Changes to a nanobody modelled against a Rhodococcus opacus SCP2 domain-containing protein

Target sequence: MSLSFFSQEWCDAAKAVVNANEEMQRGFDDPASFTNRMALGTLDRDDLITHVEWKAGQIVSWTPAQSYDDDLFLIVGAALPTWRECADGVSEGKKLLMAGRLKLVKGPLAAAISNADALNSFLRSWGQIDTDWNV

Starting nanobody sequence: QVQLVETGGGLVQPGGSLKLSCAASGSGSPGFDPGWYRQAPGKQRELVATMYDDGGTFSEDSVKGRFTISRDNAKNTVYLQMNSLKPEDTAVYYCNAAFYGGGITDYWGQGTQVTVSS

Structure prediction before any mutation:
Amino acid sequence: MSLSFFSQEWCDAAKAVVNANEEMQRGFDDPASFTNRMALGTLDRDDLITHVEWKAGQIVSWTPAQSYDDDLFLIVGAALPTWRECADGVSEGKKLLMAGRLKLVKGPLAAAISNADALNSFLRSWGQIDTDWNV
Amino acid sequence: QVQLVETGGGLVQPGGSLKLSCAASGSGSPGFDPGWYRQAPGKQRELVATMYDDGGTFSEDSVKGRFTISRDNAKNTVYLQMNSLKPEDTAVYYCNAAFYGGGITDYWGQGTQVTVSS
């Protein structure tokens, strides 16, 4: 059975897949220092928000949210079809940032660029999840 | 609802300068991270420069040292100072801002043409 995109069940599956991704680990500028809380949101969809907590390049918590917390290091947004393109491996996250289709709505773009290989691997690994995109 | 209007484009010779303005109007939230993008004929739109919420800035490698983004909060206006212009800078320049509150909403201006030729 497919998992609804950004549901708690989806986030649990995604966390497991991402934390097992060695290519992503090699893509970080410095994985030992990548410790923060961030959000992934969806353009014009306030029902499709998740918070991700990172510790030393590993996800320790990934949960759906009703809003954005005040203390987030990064907020990244995209339209739902753009999230799907990333998961399907059709588009690279760095290229989507440069085109304005993947939005860094809060936080330093330079930090996202320095970890661009990790970002690409992170989003591509979502393709291992049997996702229901009809959300 | 936010509206973004770009001005300051035009025709300029190589080596010249232009200053683009992006005026924001309507109801908005503090913490907009504005950016300038450009799209040349036959190419994908690309980020040119952006400001972070901490006051820092980023410029794409091909324009570093030549283009500077700045903001006048009293006028609700974002600027792009473009110096040492090259024919490769010819494009439509777009202002962009994203608002986050109960969701993410993306605003784009209609664009202003910059043409660099002799």
């Amino acid at each position: 059975m497919s998992l609804s995109f950004f549901s708690q069940e989806w986030c649990d599956a995604a966390k497991a897949v991402v934390n097992a991704n060695e290519e992503m680990q090699r893509g970080f500028d410095d994985p030992a220092s990548f410790t923060n809380r961030m959000a992934l949101g969806t353009l014009d969809r306030d029902d499709l928000i998740t918070h991700v907590e990172w510790k030393a390049g590993q996800i320790v918590s990934w949960t759906p949210a009703q809003s954005y917390d005040d203390d987030l290091f990064l907020i990244v947004g995209a339209a739902l079809p753009t999230w799907r393109e990333c998961a399907d491996g059709v588009s690279e996250g760095k290229k989507l940032l440069m085109a304005g289709r993947l939005k860094l709505v809060k936080g330093p773009l330079a930090a996202a660029i320095s970890n661009a290989d990790a970002l690409n691997s992170f989003l591509r690994s979502w393709g291992q999840i049997d996702t229901d995109w009809n959300v | 609802q936010v509206q973004l209007v770009e001005t300051g484009g035009g025709l300029v010779q190589p080596g010249g300068s232009l200053k683009l303005s992006c005026a924001a109007s309507g109801s908005g939230s503090p913490g907009f991270d504005p950016g300038w993008y450009r799209q040349a004929p036959g190419k994908q739109r690309e980020l040119v420069a952006t400001m972070y919420d901490d006051g820092g800035t980023f410029s794409e490698d091909s324009v570093k040292g030549r283009f500077t983004i700045s903001r006048d909060n009293a006028k609700n206006t974002v600027y792009l100072q473009m110096n040492s212009l090259k024919p490769e800078d010819t494009a439509v320049y777009y202002c962009n801002a994203a608002f986050y509150g109960g969701g993410i909403t993306d605003y784009w201006g209609q664009g202003t043409q910059v043409t660099v030729s002799s």

The site on the target, an SCP2 domain-containing protein, combined strands around Gly41, Ile75 and Lys103–Lys106, loops bearing Leu43–Asp46 and Tyr68, and helical residues including Met98, Ala99 and Leu109. The nanobody's CDR3 lay over the strands and loops, CDR2 met target Leu109, and the framework rested against target Met98–Gly100. Numbering is sequential along each chain and follows no antibody scheme, and residues belong to the nanobody unless marked as the target's.

All structures and binding outcomes here were computed, not measured. Each mutant was compared with the parent sequence, meaning the best design up to that point.

The first mutant combined Asp33→Tyr in CDR1 with Asn96→Leu and Gly102→Ser in CDR3. Asp33 had grazed target Leu104–Lys106, Asn96 had hydrogen-bonded to target Lys103, and Gly102 had lain near target Asp46 and Ile49. Predicted binding was reduced, and the parent stayed. Tyr33 settled against target Lys103–Val105 and Ser102 made only faint contacts, while Ile104 lost target Leu43. Leucine cannot accept the hydrogen bond from the lysine, a plausible cost, though the changes were not separated.

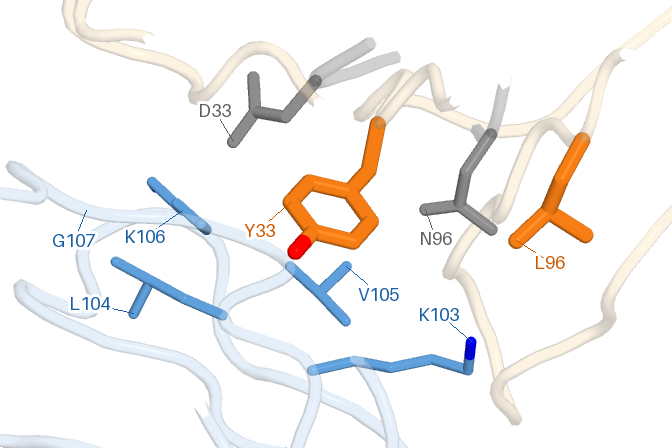
Asp33→Tyr and Asn96→Leu beside target Lys103–Gly107, with old side chains in gray, new ones in orange and target residues in blue. Throughout, dashed lines are the polar contacts of just the one model drawn; some don't hold up in repeat predictions, and the text doesn't count them.

Asp53→Gly removed a CDR2 side chain that had only brushed target Lys106 and Gly107. The change was predicted to impair binding and was dropped. No reliable complex emerged, and such light contacts explain little. The aspartate may have offered a favorable charge near the lysine, or glycine may have loosened the loop.

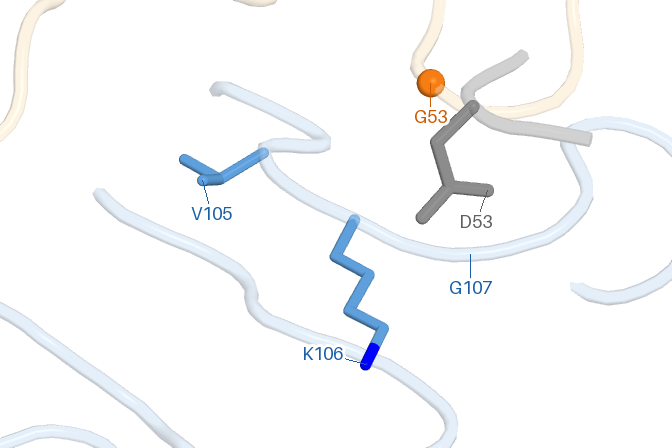
Asp53→Gly near target Val105, Lys106 and Gly107.

Ile104→Thr altered a CDR3 residue that had nestled among target Gly41, Leu43, Tyr68 and Val105, its backbone hydrogen-bonded to that of target Asp44. Predicted affinity was much lower, and the mutant could not be placed with confidence. Threonine is smaller and carries a hydroxyl, so it probably suited this largely nonpolar patch poorly. Isoleucine was retained.

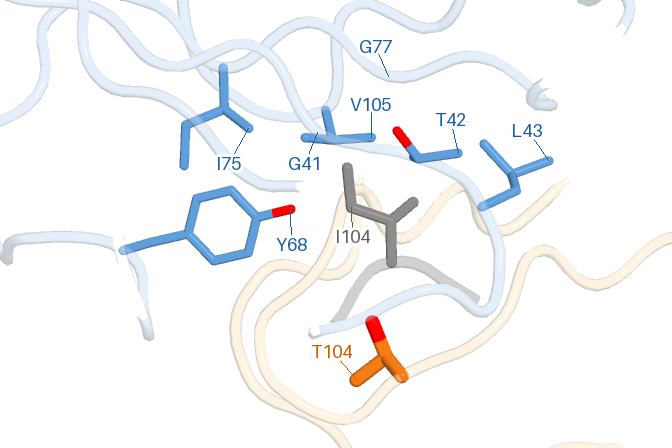
Ile104→Thr, overlaid on the parent's pose, among target Gly41, Leu43, Tyr68 and Val105.

Ala98→Ile, Thr105→Lys and Asp106→Trp came together in CDR3. Ala98 had made no lasting contact, Thr105 had skimmed target Asp44, and Asp106 had leaned on target Leu43 while forming a salt bridge with target Lys103. Predicted binding was sharply reduced, so none was kept. The binding geometry was uncertain, but replacing the lysine's polar partner with a bulky ring was one possible cause.

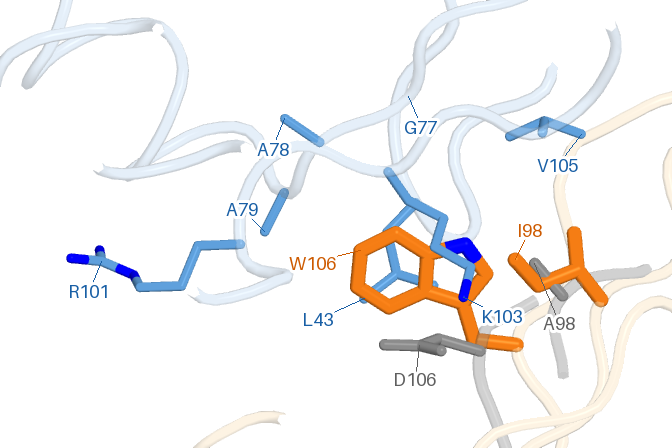
Asp106→Trp and Ala98→Ile near target Leu43, Lys103 and Val105.

Another mutant paired Tyr52→Trp in CDR2 with Gly103→His in CDR3. Tyr52 had rested on target Leu109, and Gly103 had been at the fringe of target Asp46 and Tyr68. Predicted binding was essentially unchanged, and the parent stood. Trp52 reached further, to target Leu104, Lys106 and Gly107, and His103 hydrogen-bonded to target Asp46. Phe99 and Ile104 also gained contacts, but Tyr100 lost target Ile75, Val105 and Lys106, so gains and losses may have cancelled.

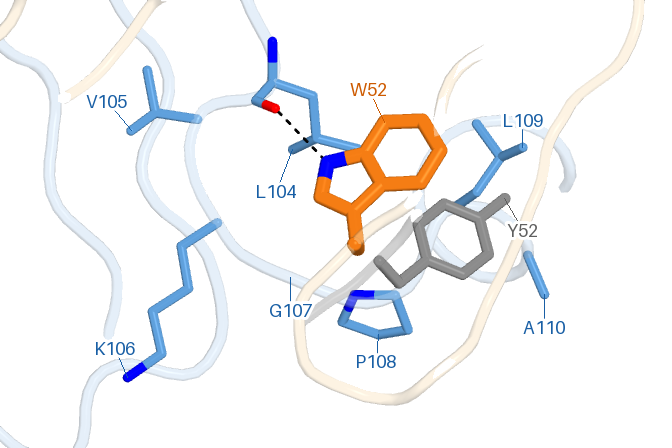
Tyr52→Trp beside target Leu104–Ala110.

Asp33→Arg, Ile104→Phe and Thr105→Arg were then made together. Asp33 and Thr105 had been marginal contacts, near target Leu104–Lys106 and Asp44 respectively, while Ile104 had occupied the patch by target Leu43 and Val105. Predicted affinity was much higher, and this mutant became the parent sequence. Arg33 hydrogen-bonded to the backbone of target Leu104 and Gly107, and Arg105 formed salt bridges with target Asp44 and Asp46. Phe104 kept the backbone bond and spread across target Thr42, Leu43, Gly77, Ala78, Lys103 and Val105, although Asp106 slipped off target Leu43. Long, positive side chains suit backbone carbonyls and an acidic loop, and a flat ring suits a surface lined with small residues, but this mutant alone could not apportion the credit.

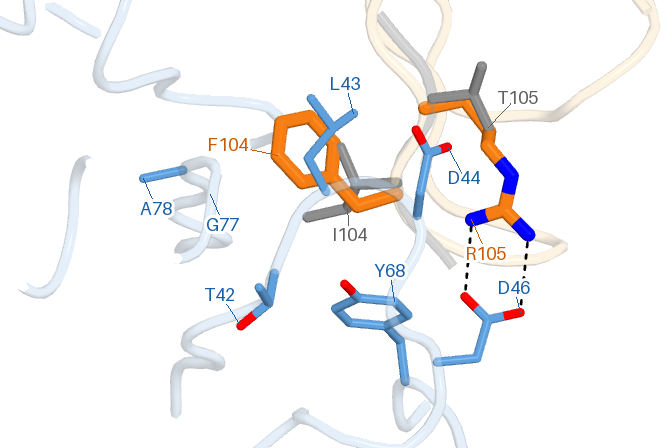
Ile104→Phe and Thr105→Arg with target Thr42–Asp44, Asp46, Gly77 and Ala78.

Ala98→Val was coupled with Tyr100→Phe. In the new parent, Ala98 had been just within reach of target Lys103 and Val105, and Tyr100 had lain against target Tyr68, Ile75, Val105 and Lys106. The pair was predicted to impair binding and was discarded. Val98 pressed more closely on the same neighbors, while Phe100 lost target Lys106. Either the missing hydroxyl or crowding at position 98 could have been responsible.

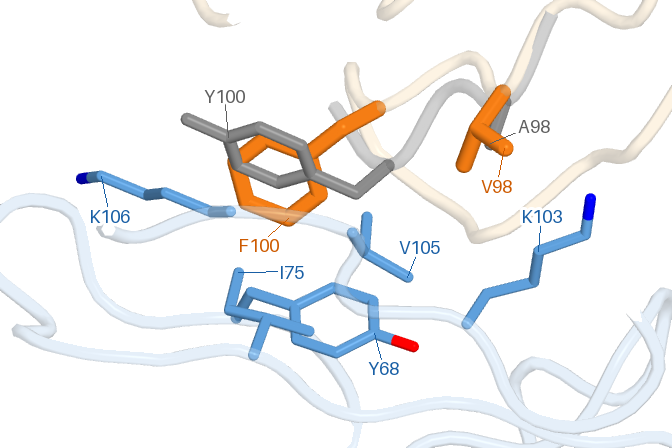
Tyr100→Phe and Ala98→Val near target Tyr68, Ile75, Lys103, Val105 and Lys106.

Phe104→Ile restored the original residue where the ring had covered target Leu43, Gly77, Ala78 and their neighbors. Predicted affinity was lower, so phenylalanine stayed. Ile104 resumed its old contacts, without target Gly77, Ala78 or Lys103. Tyr100 lost much of its packing, though Thr50 and Phe99 gained some. This isolated change indicated that phenylalanine had contributed to the earlier gain.

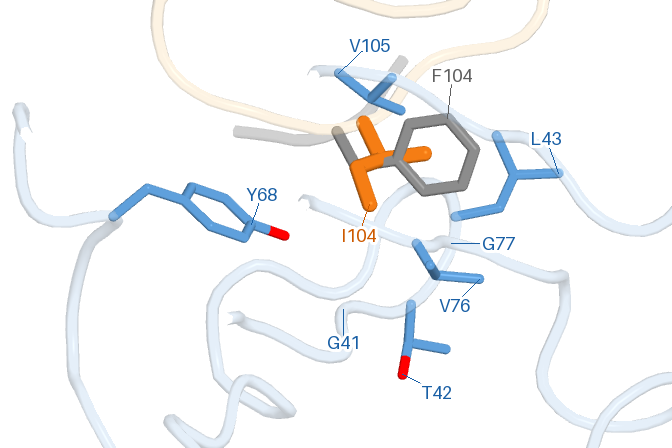
Phe104→Ile among target Gly41–Leu43, Tyr68, Gly77 and Val105.

Phe104→Leu put a differently branched side chain on the same patch around target Leu43 and Val105. Predicted binding was reduced, and the parent was kept. Leucine preserved the backbone bond and reached target Gly77, but missed target Ala78 and Lys103. New contacts from Ala98 and Asp106 did not compensate. The patch appeared to reward the ring's breadth as well as its hydrophobicity.

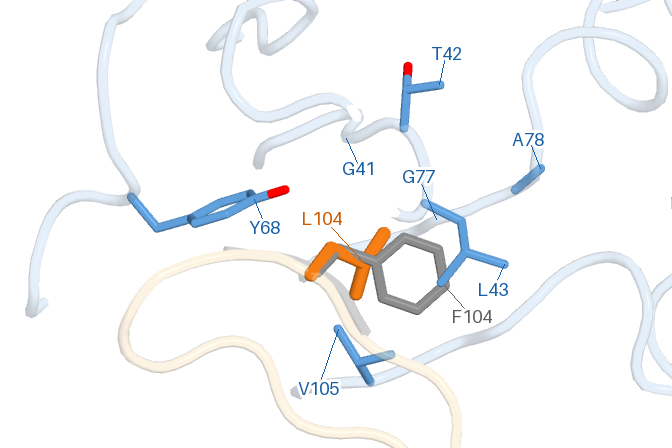
Phe104→Leu among target Gly41–Leu43, Gly77, Ala78 and Val105.

Asp106→Gln took the charge from the residue that had formed a salt bridge with target Lys103. Predicted affinity was about the same, and aspartate remained. Gln106 hydrogen-bonded to that lysine, suggesting that a neutral polar partner could do the job.

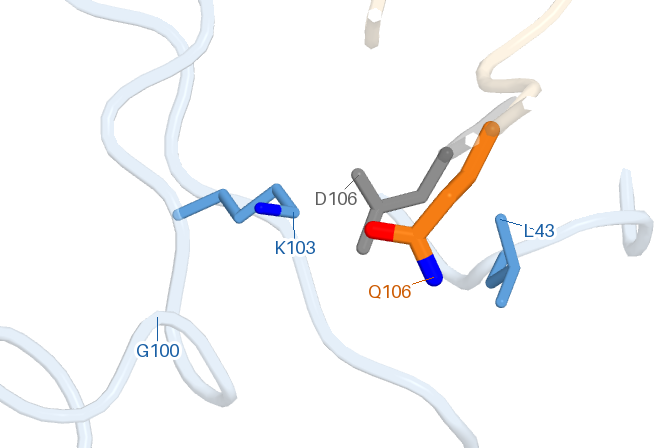
Asp106→Gln beside target Leu43, Gly100 and Lys103.

Tyr52→Trp, Phe58→Tyr and Asp106→Lys were combined next. Tyr52 had contacted target Leu109, Phe58 of CDR2 had sat against target Met98, Leu109 and Ile113, and Asp106 had paired with target Lys103. These changes were predicted to impair binding severely and were not carried forward. No trustworthy pose resulted. Trp52 had appeared earlier in a neutral mutant, so suspicion fell more on a positive charge facing the target lysine or a hydroxyl entering the nonpolar helical patch.

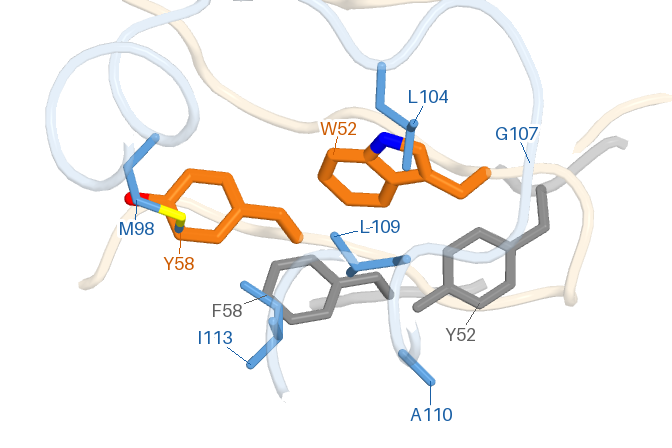
Tyr52→Trp and Phe58→Tyr near target Met98, Leu109 and Ile113.

Phe58→Asp and Ala98→Gln replaced the ring on target Met98, Leu109 and Ile113 and the small residue near target Lys103 and Val105. Predicted affinity was far lower, leaving the parent in place. Asp58 kept only a trace of contact with target Met98, and Gln98 lay against target Lys103. Tyr37 lost target Ala99 and Gly100, and Leu47 lost its backbone bond to target Met98, despite new bonds from Asp54 to the backbone of target Leu109 and Ala110. A carboxylate on the nonpolar patch may have unseated this side of the interface, although Gln98 could have shared the blame.

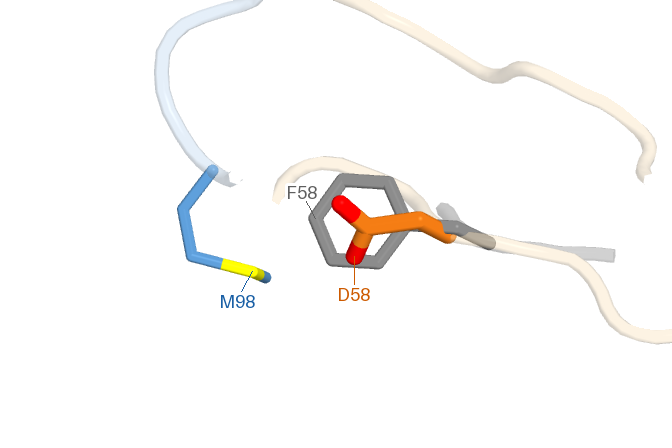
Phe58→Asp near target Met98, with the parent overlaid on the mutant's pose.

Asp53→Trp, Asn96→Trp and Phe104→Leu affected a light contact with target Val105–Gly107, the hydrogen bond to target Lys103, and the ring by target Leu43, respectively. Predicted binding was greatly reduced, with no dependable pose, and the mutant was set aside. Leu104 alone had cost less, so one or both tryptophans probably added to the loss, perhaps by displacing small polar residues near the target's lysines.

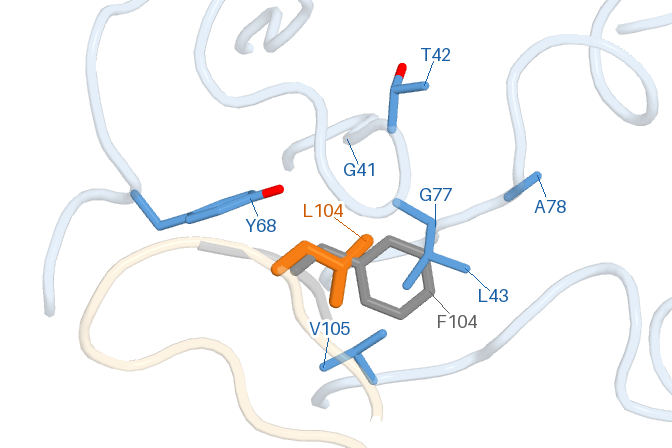
Phe104→Leu with target Gly41–Leu43, Tyr68, Gly77, Ala78 and Val105.

Gly31→Lys in CDR1 accompanied Phe99→Tyr in CDR3. Gly31 had had no consistent contact, and Phe99 had only grazed target Val105. Predicted binding was effectively unchanged, and neither was adopted. Ala98 moved against target Val105, but neither new side chain engaged the target steadily, which probably explained the tolerance.

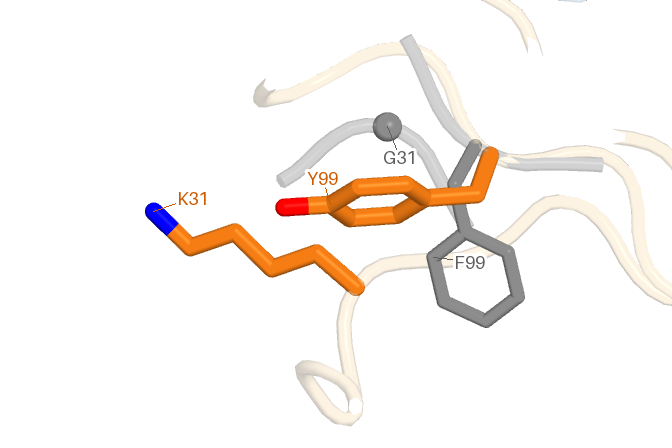
Gly31→Lys and Phe99→Tyr, with the parent overlaid on the mutant's pose and no target residue near enough to draw.

Arg33→Ala, Tyr100→Met and Phe104→Ile were applied together. Arg33 had bonded to the backbone of target Leu104 and Gly107, Tyr100 had spanned target Tyr68, Ile75, Val105 and Lys106, and Phe104 had covered the patch by target Gly77. Predicted affinity was much lower, and the parent held. Ala33 lost the hydrogen bonds, Met100 lost target Ile75 and Lys106, and Ile104 covered less surface, while Phe32 and Asp106 picked up contacts. The drop exceeded that of Ile104 alone, implying that Arg33, Tyr100 or both mattered.

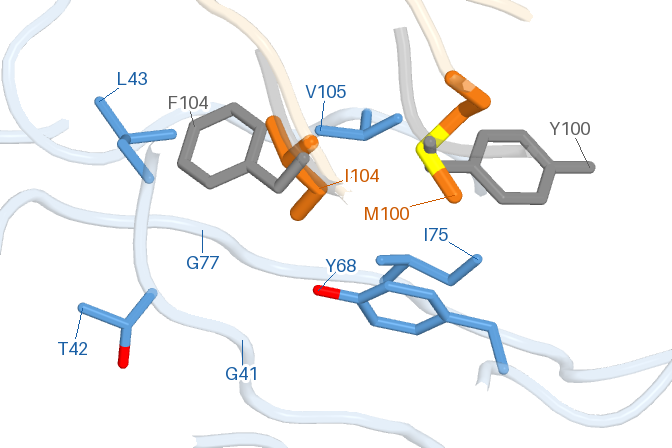
Phe104→Ile and Tyr100→Met near target Leu43, Tyr68, Ile75 and Val105.

Pro34→Met changed a CDR1 residue that had made no persistent target contact. It was predicted to improve binding and joined the parent sequence. Met34 also stayed clear of the target, but Tyr52 gained a hydrogen bond to the backbone of target Leu109, and Tyr100 lost target Tyr68. The effect was probably indirect, with removal of the rigid proline letting the loops settle differently.

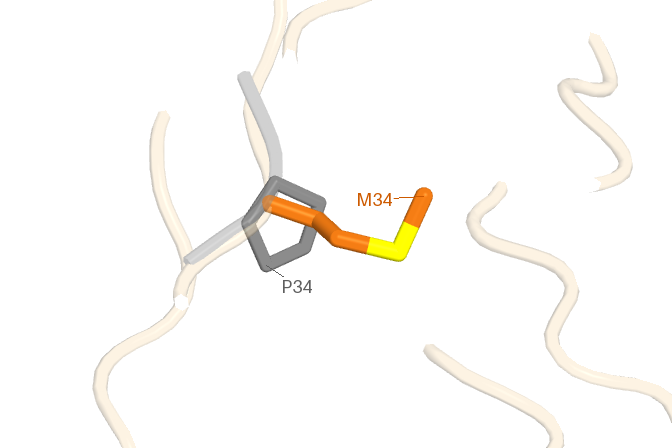
Pro34→Met, with no target residue near enough to draw.

Phe32→Asp in CDR1 was paired with Tyr52→Leu. Phe32 had lacked a stable contact, whereas Tyr52 had lain on target Pro108 and Leu109 and bonded to the latter's backbone. Predicted binding was improved, and both changes were kept. Asp32 and Leu52 only brushed target Val105 and Leu109, respectively, while Asp53 gained a hydrogen bond to the backbone of target Gly107. A smaller residue at 52 may have let CDR2 shift closer, but the contacts did not clearly explain the gain or assign it to either change.

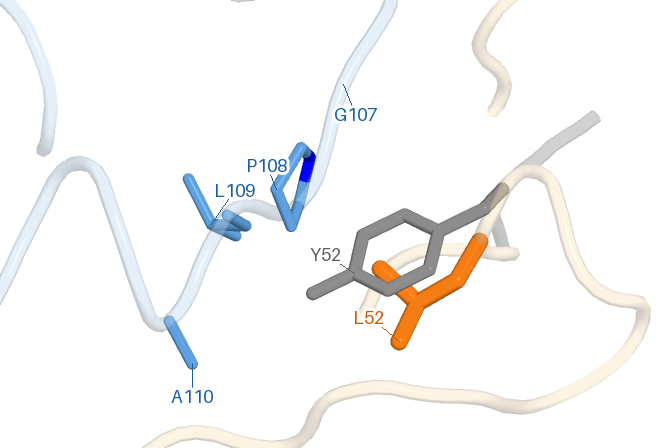
Tyr52→Leu beside target Gly107–Ala110.

That mutant was the best overall, with a confidently modelled interface and much higher predicted affinity than the start. It carried Phe32→Asp, Asp33→Arg, Pro34→Met, Tyr52→Leu, Ile104→Phe and Thr105→Arg.

Final nanobody sequence: QVQLVETGGGLVQPGGSLKLSCAASGSGSPGDRMGWYRQAPGKQRELVATMLDDGGTFSEDSVKGRFTISRDNAKNTVYLQMNSLKPEDTAVYYCNAAFYGGGFRDYWGQGTQVTVSS

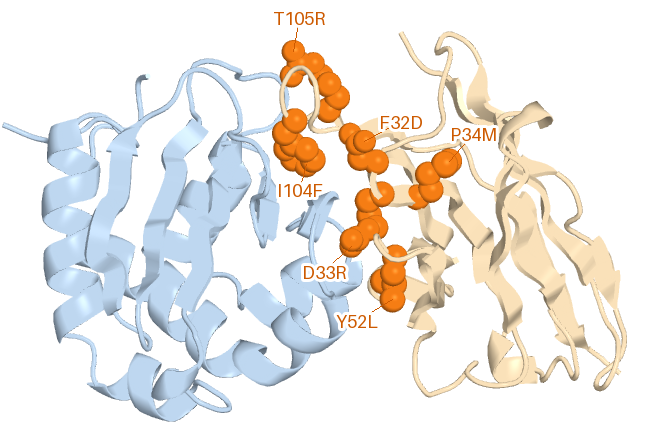
The final complex, with the target in pale blue, the nanobody in pale orange and side chains that differ from the start as orange spheres.

The predictions favored a broad aromatic residue at 104, on the patch around target Leu43, Gly77 and Val105, with its backbone bonded to target Asp44. This was the best-isolated preference. They also favored arginine at 105 facing target Asp44 and Asp46, arginine at 33 reaching the backbone of target Leu104 and Gly107, and tyrosine at 100 over target Ile75 and Val105, though these were only changed in combination. Target Lys103 was well served by hydrogen-bond acceptors, Asn96 and either aspartate or glutamine at 106. On the helical side, Phe58 covered target Leu109 and Ile113 while Tyr37, Gln44, Arg45 and Leu47 of the framework held target Lys95 and Met98–Gly100. Aspartate at 53 and methionine at 34 were preferred to glycine and proline, respectively, and position 52 did not need a ring.

The predictions argued against aliphatic or small polar replacements at 104 and, less directly, against bulky or positive residues facing target Lys103, a more polar residue at 58, and anything larger than alanine at 98.